Engineer: The target is D-aminoacyl-tRNA deacylase from Psychrobacter arcticus: MRALIQRVKHASVSVDGHDVGAIEHGVLAYIGLGHDDNLQSAQRMVDKILTYRIFENDDDPAKYGKLDKNVQQVDGGLLLVSQFTLMAKTDKGRRPDFGGAMAPDAAQDLFAQLIAYAKTQHVDVATGQFGADMQVLSVNDGPLNFLLEVP

The starting nanobody, numbered sequentially along its chain, is: QVQLQESGGGLVQAGGSLRLSCAASGQTFNNVAMGWFRQAPGKEREFVALIFFKGDNTYYADSVQGRFTISRDNAETTVYLQMNSLKPEDTAVYYCAAFKLEDPRSDNIDVYWGQGTQVTVSS

A model of the two together, with the target as the first chain:
């Protein structure tokens, strides 16, 4: 399972001119599901995203200017967006190969379970719309972008 | 919509056991998971346990791991929380929650709450 995460000032997803999910200060996470991913992969990825220390700690003078806090410690938002293109094989040619991506119906089911798990662990969880033409707006805070992978 | 009814709360001495039940009625076919949360006086609501209906996977908060067991019936309409080795710190209102995918073409998971059941553990 792969994720591209961004620290954001704010982010939102719209479909057909309507907002379907939004956060303020927090993490925008694009999630790609592979063939062998399961609920344990989903749990590991959610836990990694929620505990990844990418926020500054301005409450501790010893920590000024350092990435020390996770999104839960700053009461930040988590915006989860399905992105199968993260599973593309890009090492050969100029045409994306999505053969590593989980089939759409299974991916939708697993992604619903991932979101349910995230909502048990964190209060401010928003989502996009699986399989829709989404417009994603974000203000990257840094910028800070990380590629995460779990087995 | 789904309606949740908790039962099995009460007063118990430390080291004792209780079994909570949560019966789901109405539209249950799109439940992804059900779980238990608790809220002690003056504290925020906290996660206790979760069970997914596909694959029977379970998750527990660290504070209850090894003492509490979540399970479900074969009809996937009732979940149970077996609470063993109870401590005064387990005193709270326990809420059942259902996690539902309302639109199969959406990522939106709605959370539905029961009314809660009081568990009091005396020392």
């Amino acid at each position: 399972m792969r994720a591209l995460i961004q620290r954001v000032k704010h982010a939102s997803v719209s479909v057909d001119g309507h907002d379907v999910g939004a956060i303020e200060h927090g993490v925008l996470a694009y999630i790609g599901l592979g063939h062998d991913d399961n609920l344990q992969s989903a749990q590991r990825m959610v836990d990694k995203i929620l505990t990844y220390r990418i926020f500054e700690n301005d409450d501790d003078p010893a920590k000024y200017g350092k990435l020390d806090k996770n999104v839960q410690q700053v009461d930040g938002g988590l915006l989860l967006v399905s992105q199968f293109t993260l599973m593309a094989k890009t090492d050969k040619g100029r045409r994306p190969d999505f053969g590593g991506a989980m089939a759409p119906d299974a991916a939708q089911d697993l992604f619903a379970q991932l979101i349910a798990y995230a909502k048990t662990q964190h209060v401010d969880v928003a989502t996009g719309q699986f399989g829709a033409d989404m417009q994603v707006l974000s203000v990257n805070d840094g910028p800070l972008n990380f590629l995460l992978e779990v087995p | 919509q789904v309606q949740l009814q908790e039962s099995g709360g009460g007063l118990v001495q430390a080291g004792g056991s209780l079994r909570l039940s949560c019966a789901a009625s109405g539209q249950t076919f799109n439940n992804v998971a059900m779980g238990w949360f608790r809220q002690a006086p003056g504290k925020e609501r906290e996660f206790v346990a979760l069970i997914f209906f596909k694959g029977d996977n379970t998750y527990y908060a660290d504070s209850v791991q090894g003492r509490f067991t979540i399970s479900r019936d074969n009809a996937e309409t009732t979940v149970y929380l077996q609470m063993n080795s109870l401590k005064p710190e387990d005193t709270a209102v326990y809420y059942c929650a259902a996690f539902k995918l309302e639109d199969p073409r959406s990522d939106n998971i709605d959370v539905y709450w029961g009314q809660g059941t009081q568990v009091t553990v005396s020392s």

Analyst: Every structure and binding effect here is computed rather than measured.

Engineer: The first candidate makes N57L in CDR2 and N108L in CDR3. N57 rests against target L39, and N108 grazes target T127. What's the predicted effect on binding?

Analyst: Negative, strongly. No reliable binding pose emerges. These positions may prefer polar side chains, but the two edits can't be judged separately.

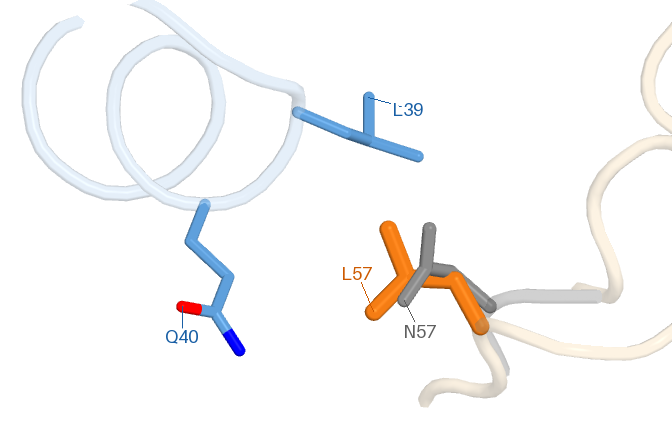
N57L overlaid on the baseline pose near target L39 and Q40, with the old side chain gray, the new one orange and target residues blue. In every panel, a dashed line is a polar contact in that particular model; the description keeps to bonds found in a majority of the models.

Engineer: K54 in CDR2 forms a salt bridge with target D109. Would K54S mature affinity?

Analyst: No, predicted affinity stays about flat. Serine only brushes target Q113, and binder I109 loses contact with target A112 and A116. The bridge seems dispensable, perhaps because water competes for exposed charges. The baseline keeps lysine.

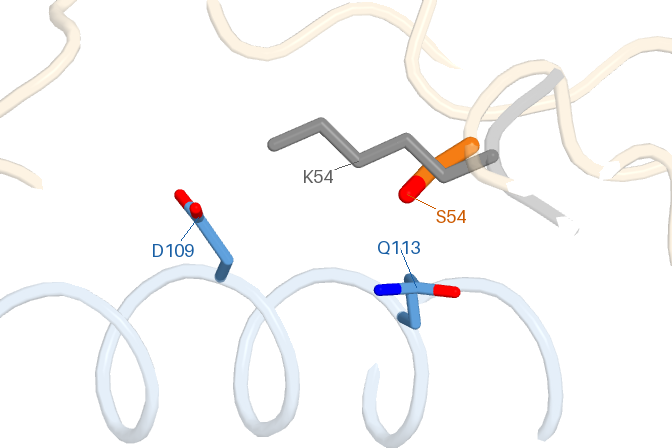
K54S with target D109 and Q113.

Engineer: F99 in CDR3 lies against target A116, K119 and T120. True or false: F99M makes a weaker binder.

Analyst: True, it is predicted to be weaker. Methionine reaches the same residues, so the contacts don't explain it. Its flexible chain may cost more to hold still.

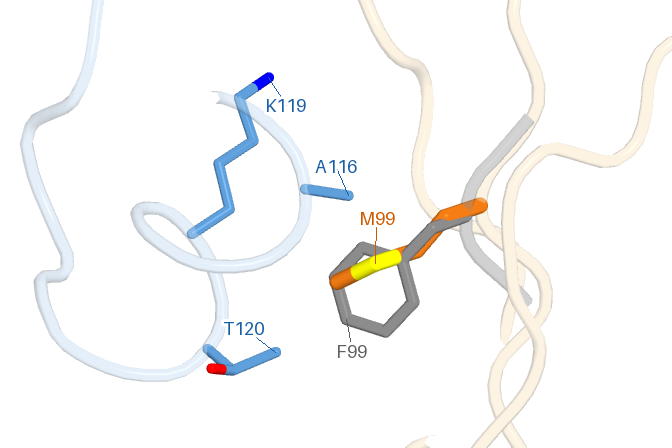
F99M with target A116, K119 and T120.

Engineer: D107 in CDR3 touches target F111, I115 and T127 through F130, and hydrogen-bonds to the F130 backbone. How would D107V change engagement?

Analyst: It strengthens modelled engagement and becomes the baseline. Valine gives up that bond and nestles among target Q108, F111, A112, I115 and F130. This largely nonpolar patch probably suits a hydrocarbon better than a charge that must shed water. The binder's backbone bond to target Q108 also shifts from P104 to R105.

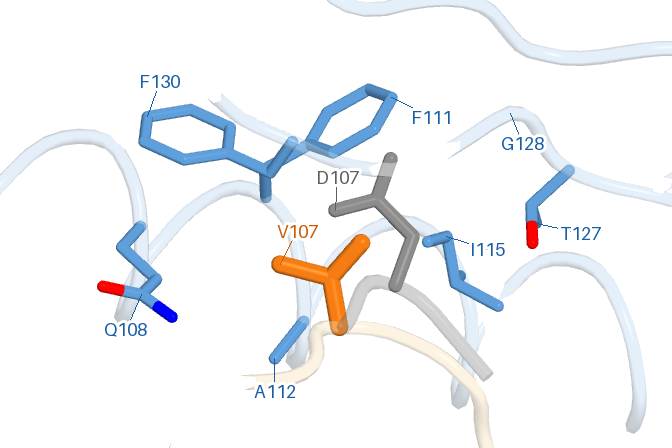
D107V with target Q108, F111, A112, I115 and F130.

Engineer: Y59 in CDR2 touches target L39, Q43 and Y117 and hydrogen-bonds to the L39 backbone. F99 still meets target A116, K119 and T120. Is Y59F with F99V an upgrade?

Analyst: No, it's a large predicted downgrade, with no dependable pose. Phenylalanine lacks tyrosine's hydroxyl, and valine may be too short to reach the target helix. Either could matter.

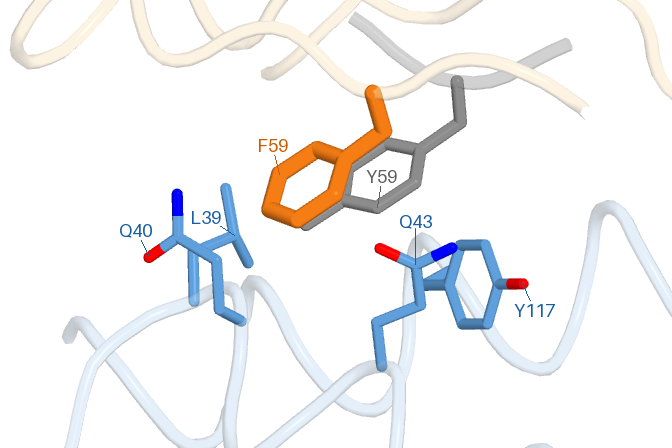
Y59F with target L39, Q40, Q43 and Y117.

Engineer: F52 in CDR2 contacts target L39, Q113, A116 and Y117, while L101 in CDR3 skims target A112. What's the effect of F52M with L101T?

Analyst: Negative, by a wide predicted margin. The complex has no convincing arrangement. Losing the broad ring at 52 is a plausible cause, though threonine could also unsettle CDR3.

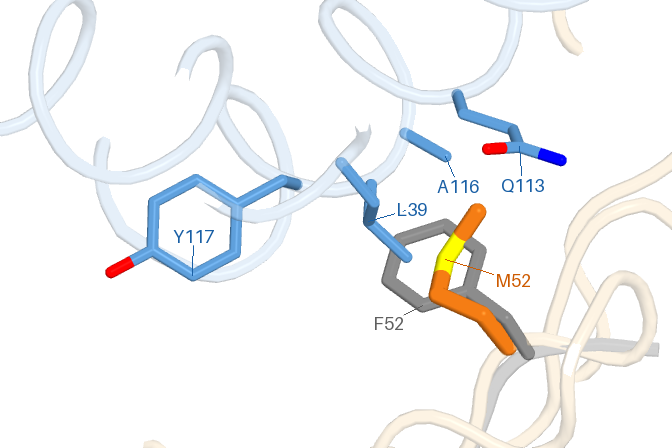
F52M overlaid on the baseline pose near target L39, Q113, A116 and Y117.

Engineer: L50 in CDR2 sits against target Y117 and T120, and the backbone of R105 in CDR3 bonds to target Q108. Would L50Y with R105G be affinity-maturing?

Analyst: No, it sharply erodes predicted affinity, leaving no trustworthy pose. Tyrosine may crowd the target helix, or glycine may loosen the loop.

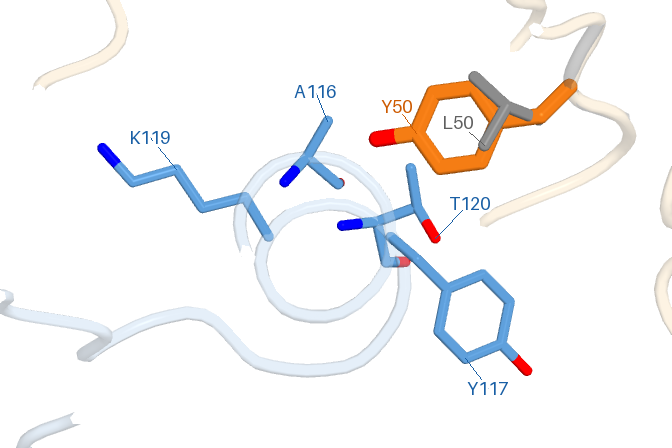
L50Y overlaid on the baseline pose near target A116, Y117, K119 and T120.

Engineer: N57 leans on target L39, and R105 bonds to target Q108. True or false: N57D with R105G weakens binding.

Analyst: False, predicted binding is stronger, and both edits join the baseline. Aspartate keeps the L39 contact and glycine keeps the backbone bond, which needs no side chain. The contacts don't reveal which edit helps. Glycine's tolerance here does point to L50Y as the previous candidate's problem.

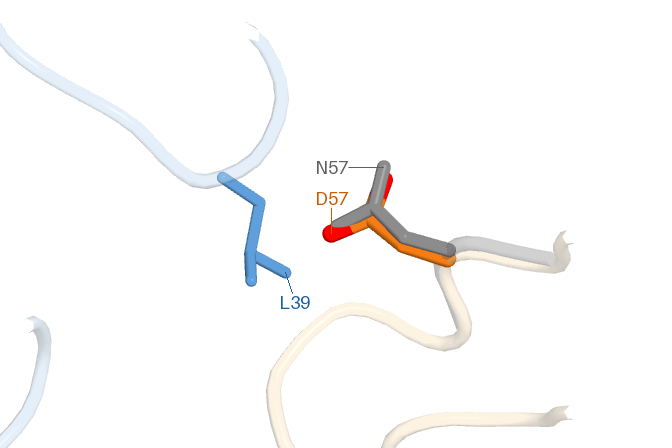
N57D with target L39.

Engineer: G105 holds that bond to target Q108, and V107 occupies the patch around target F111, I115 and F130. How would G105E with V107Y change engagement?

Analyst: It weakens predicted engagement. Glutamate loses the bond and only grazes target Q129 and F130. Tyrosine keeps valine's partners and bonds to the Q108 backbone. Despite added contacts elsewhere, glutamate may put the loop in a less favorable position, though neither edit is isolated.

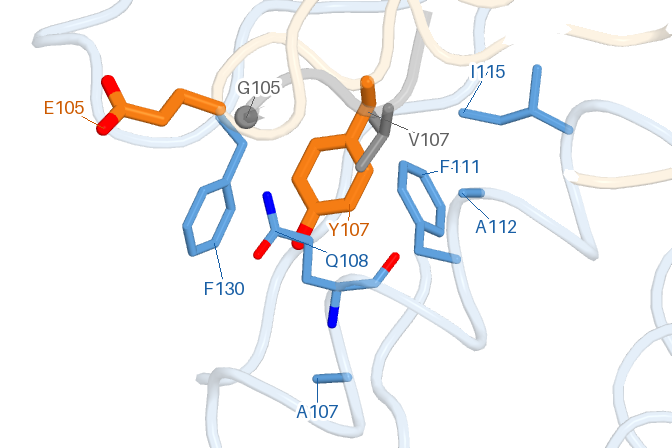
V107Y and G105E with target Q108, F111, A112, I115 and F130.

Engineer: L50 meets target Y117 and T120, and G105 bonds to target Q108. Is L50R with G105D an upgrade?

Analyst: No, it's a steep predicted downgrade, and the pose is unresolved. Arginine would bring a long, charged chain into a snug contact, while aspartate could disturb the CDR3 backbone.

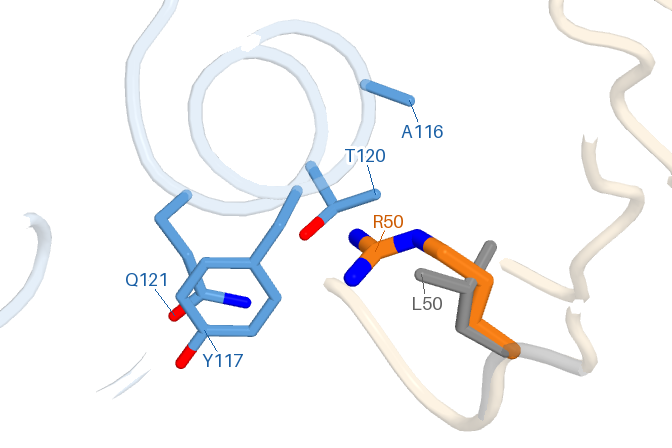
L50R overlaid on the baseline pose near target A116, Y117, T120 and Q121.

Engineer: Next is L50F with F52W. L50 touches target Y117 and T120, and F52 now touches target L39 and Q113. The effect?

Analyst: Negative, and heavily so in the prediction. Both larger rings reach target A116, but position 50 loses Y117 and binder V32 loses target Q113. Enlarging two neighbors together may distort the fit.

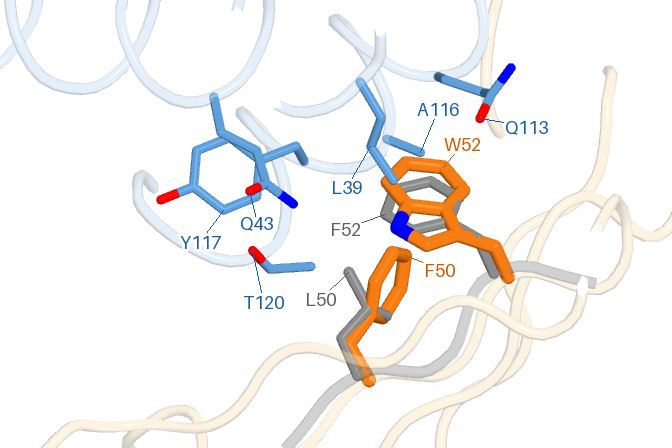
F52W and L50F with target L39, Q113, A116, Y117 and T120.

Engineer: I109 in CDR3 lies along target I115, A116 and K119, with a backbone bond to K119. L50 still meets target Y117 and T120. Would L50Q with I109F mature affinity?

Analyst: No, predicted affinity falls steeply, with no credible pose. Glutamine puts a polar group in leucine's place, and phenylalanine may overfill isoleucine's. Each replacement of L50 so far has fared badly, though always alongside another edit.

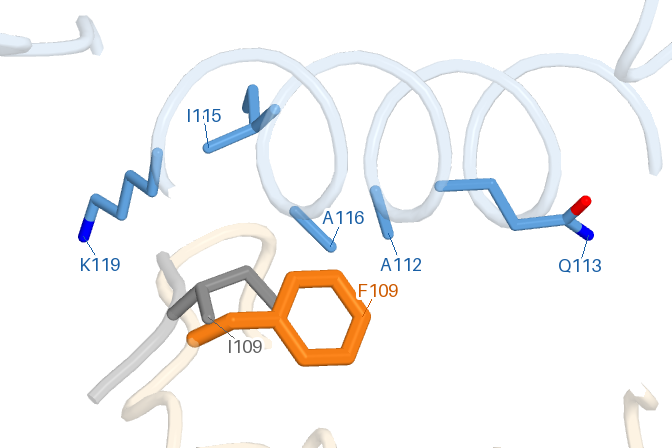
I109F overlaid on the baseline pose near target I115, A116 and K119.

Engineer: S106 in CDR3 lightly touches target Q108, and I109 has those same contacts. True or false: S106R with I109L makes a weaker binder.

Analyst: True, modelled binding is weaker. Arginine reaches target Q129. Leucine keeps target I115 and A116 but loses K119, including the backbone bond. Isoleucine's branching may help position that backbone, although arginine could share the blame.

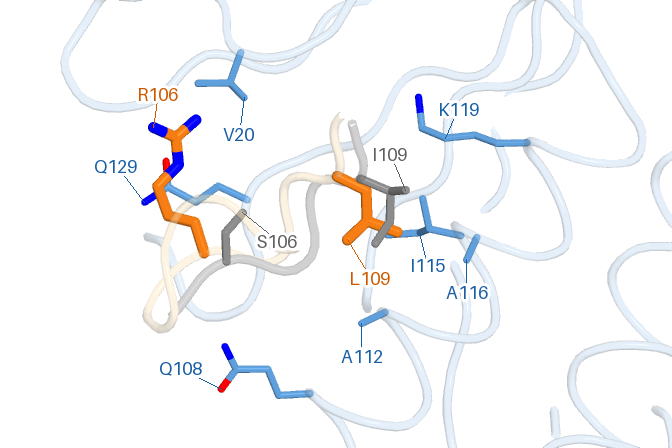
I109L and S106R with target Q108, I115, A116, K119 and Q129.

Engineer: Y59 currently contacts target Q43 and Y117, and V107 sits by target F111, I115 and F130. How would Y59L with V107Y change engagement?

Analyst: It leaves predicted engagement about unchanged, so the baseline stays. Leucine touches target L39, Q43 and Y117. Tyrosine covers valine's patch and adds a backbone bond to target T127. Unless the effects cancel, 59 needs no hydroxyl and 107 accepts a ring. That casts more suspicion on F99V and G105E in the earlier pairs.

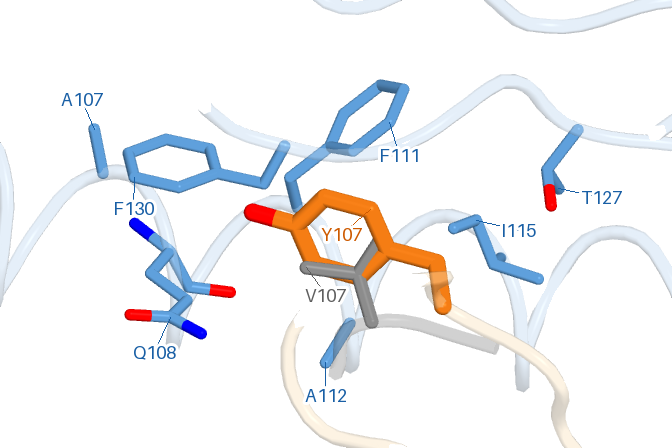
V107Y with target Q108, F111, I115, T127 and F130.

Engineer: F99 contacts target A116, K119 and T120, and V111 in CDR3 only just reaches K119. Is F99L with V111I an upgrade?

Analyst: Yes, it's a predicted upgrade, and both edits enter the baseline. Leucine keeps A116 and T120, the longer isoleucine takes over against K119, and binder F52 regains target A116. Lysine's hydrocarbon stem can be a good partner for isoleucine, so the pair may share this surface more comfortably.

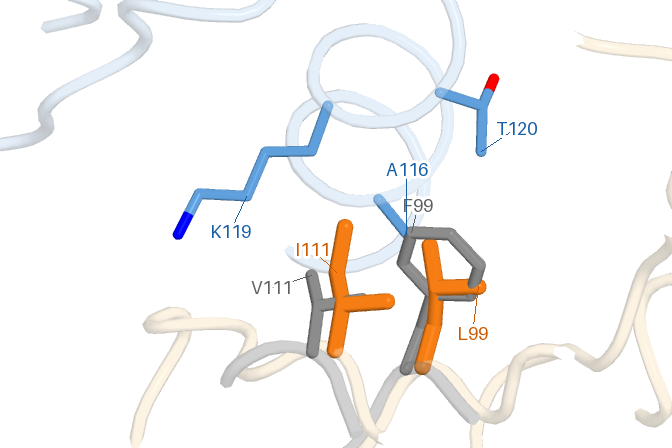
F99L and V111I with target A116, K119 and T120.

Engineer: D57 touches target L39 and now hydrogen-bonds to target Q40. S106 skims target Q108 and A112. What's the effect of D57F with S106V?

Analyst: Negative, with a large predicted loss. Phenylalanine touches L39 and Q40 but can't make that bond. Valine meets target Q129, and the bond to target Q108 moves from binder G105 to P104. As with N57L, a polar preference at 57 is plausible, but the second edit clouds it.

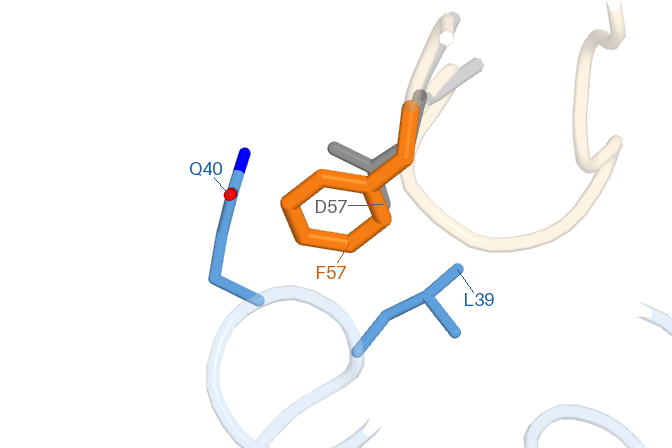
D57F with target L39 and Q40.

Engineer: Neither N30 in CDR1 nor D56 in CDR2 has a lasting target contact. Would N30L with D56G be affinity-maturing?

Analyst: Yes, it matures predicted affinity and becomes the baseline. Neither new residue holds a contact either, so the interface offers no direct explanation. Glycine might ease the CDR2 turn, but that is conjecture.

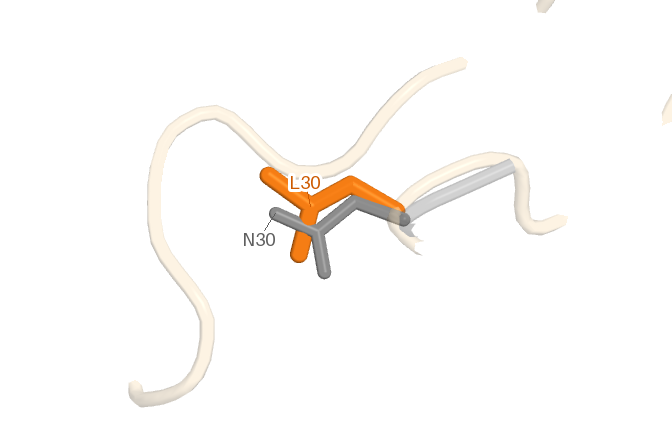
N30L, with no target residue close enough to draw.

Engineer: N31 in CDR1 has no consistent target contact, and L99 rests on target A116 and T120. True or false: N31I with L99F weakens binding.

Analyst: False, predicted binding hardly shifts, and the baseline stands. Isoleucine makes no stable contact, while phenylalanine recovers target K119. Leucine and phenylalanine both seem acceptable at 99, hinting that V111I contributed to the earlier gain.

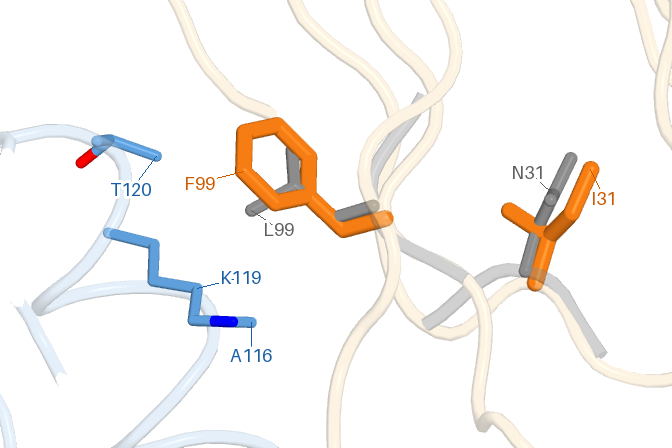
L99F and N31I with target A116, K119 and T120.

Engineer: Which design is best overall?

Analyst: The one carrying N30L, D56G, N57D, F99L, R105G, D107V and V111I. It has a confidently modelled interface and is predicted to bind far better than the start: QVQLQESGGGLVQAGGSLRLSCAASGQTFLNVAMGWFRQAPGKEREFVALIFFKGGDTYYADSVQGRFTISRDNAETTVYLQMNSLKPEDTAVYYCAALKLEDPGSVNIDIYWGQGTQVTVSS

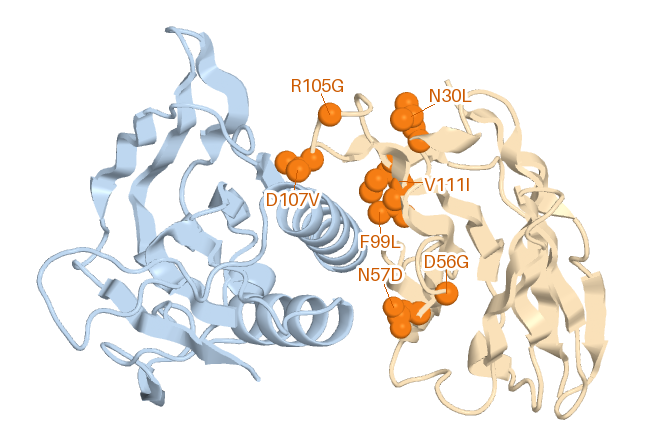
The final complex, with the target pale blue, the binder pale orange and side chains that differ from the start as orange spheres.

Engineer: What does this target want from a binder?

Analyst: The predictions favor close-fitting nonpolar side chains along the target helix from Q108 to T120. The clearest evidence is at binder 107, where valine beats aspartate against target F111, A112 and F130. Binder L50 and leucine or phenylalanine at 99 meet target T120, supported by framework F37 and F47. Binder F52 spans target L39 and the helix, and isoleucines at 109 and 111 meet target K119.

Around that core, the predictions favor aspartate at binder 57 beside target Q40, tyrosine or possibly leucine at 59, and glycine at 105. The better designs keep the CDR3 backbone bonds to target Q108 and K119, while the salt bridge from binder K54 looks optional.

They disfavor methionine at binder 99. With less certainty, because the edits come in pairs, they also disfavor bulkier or polar residues at 50, replacing F52 or I109, hydrophobic residues at 57 and acidic ones at 105. Added contacts alone don't ensure better predicted binding.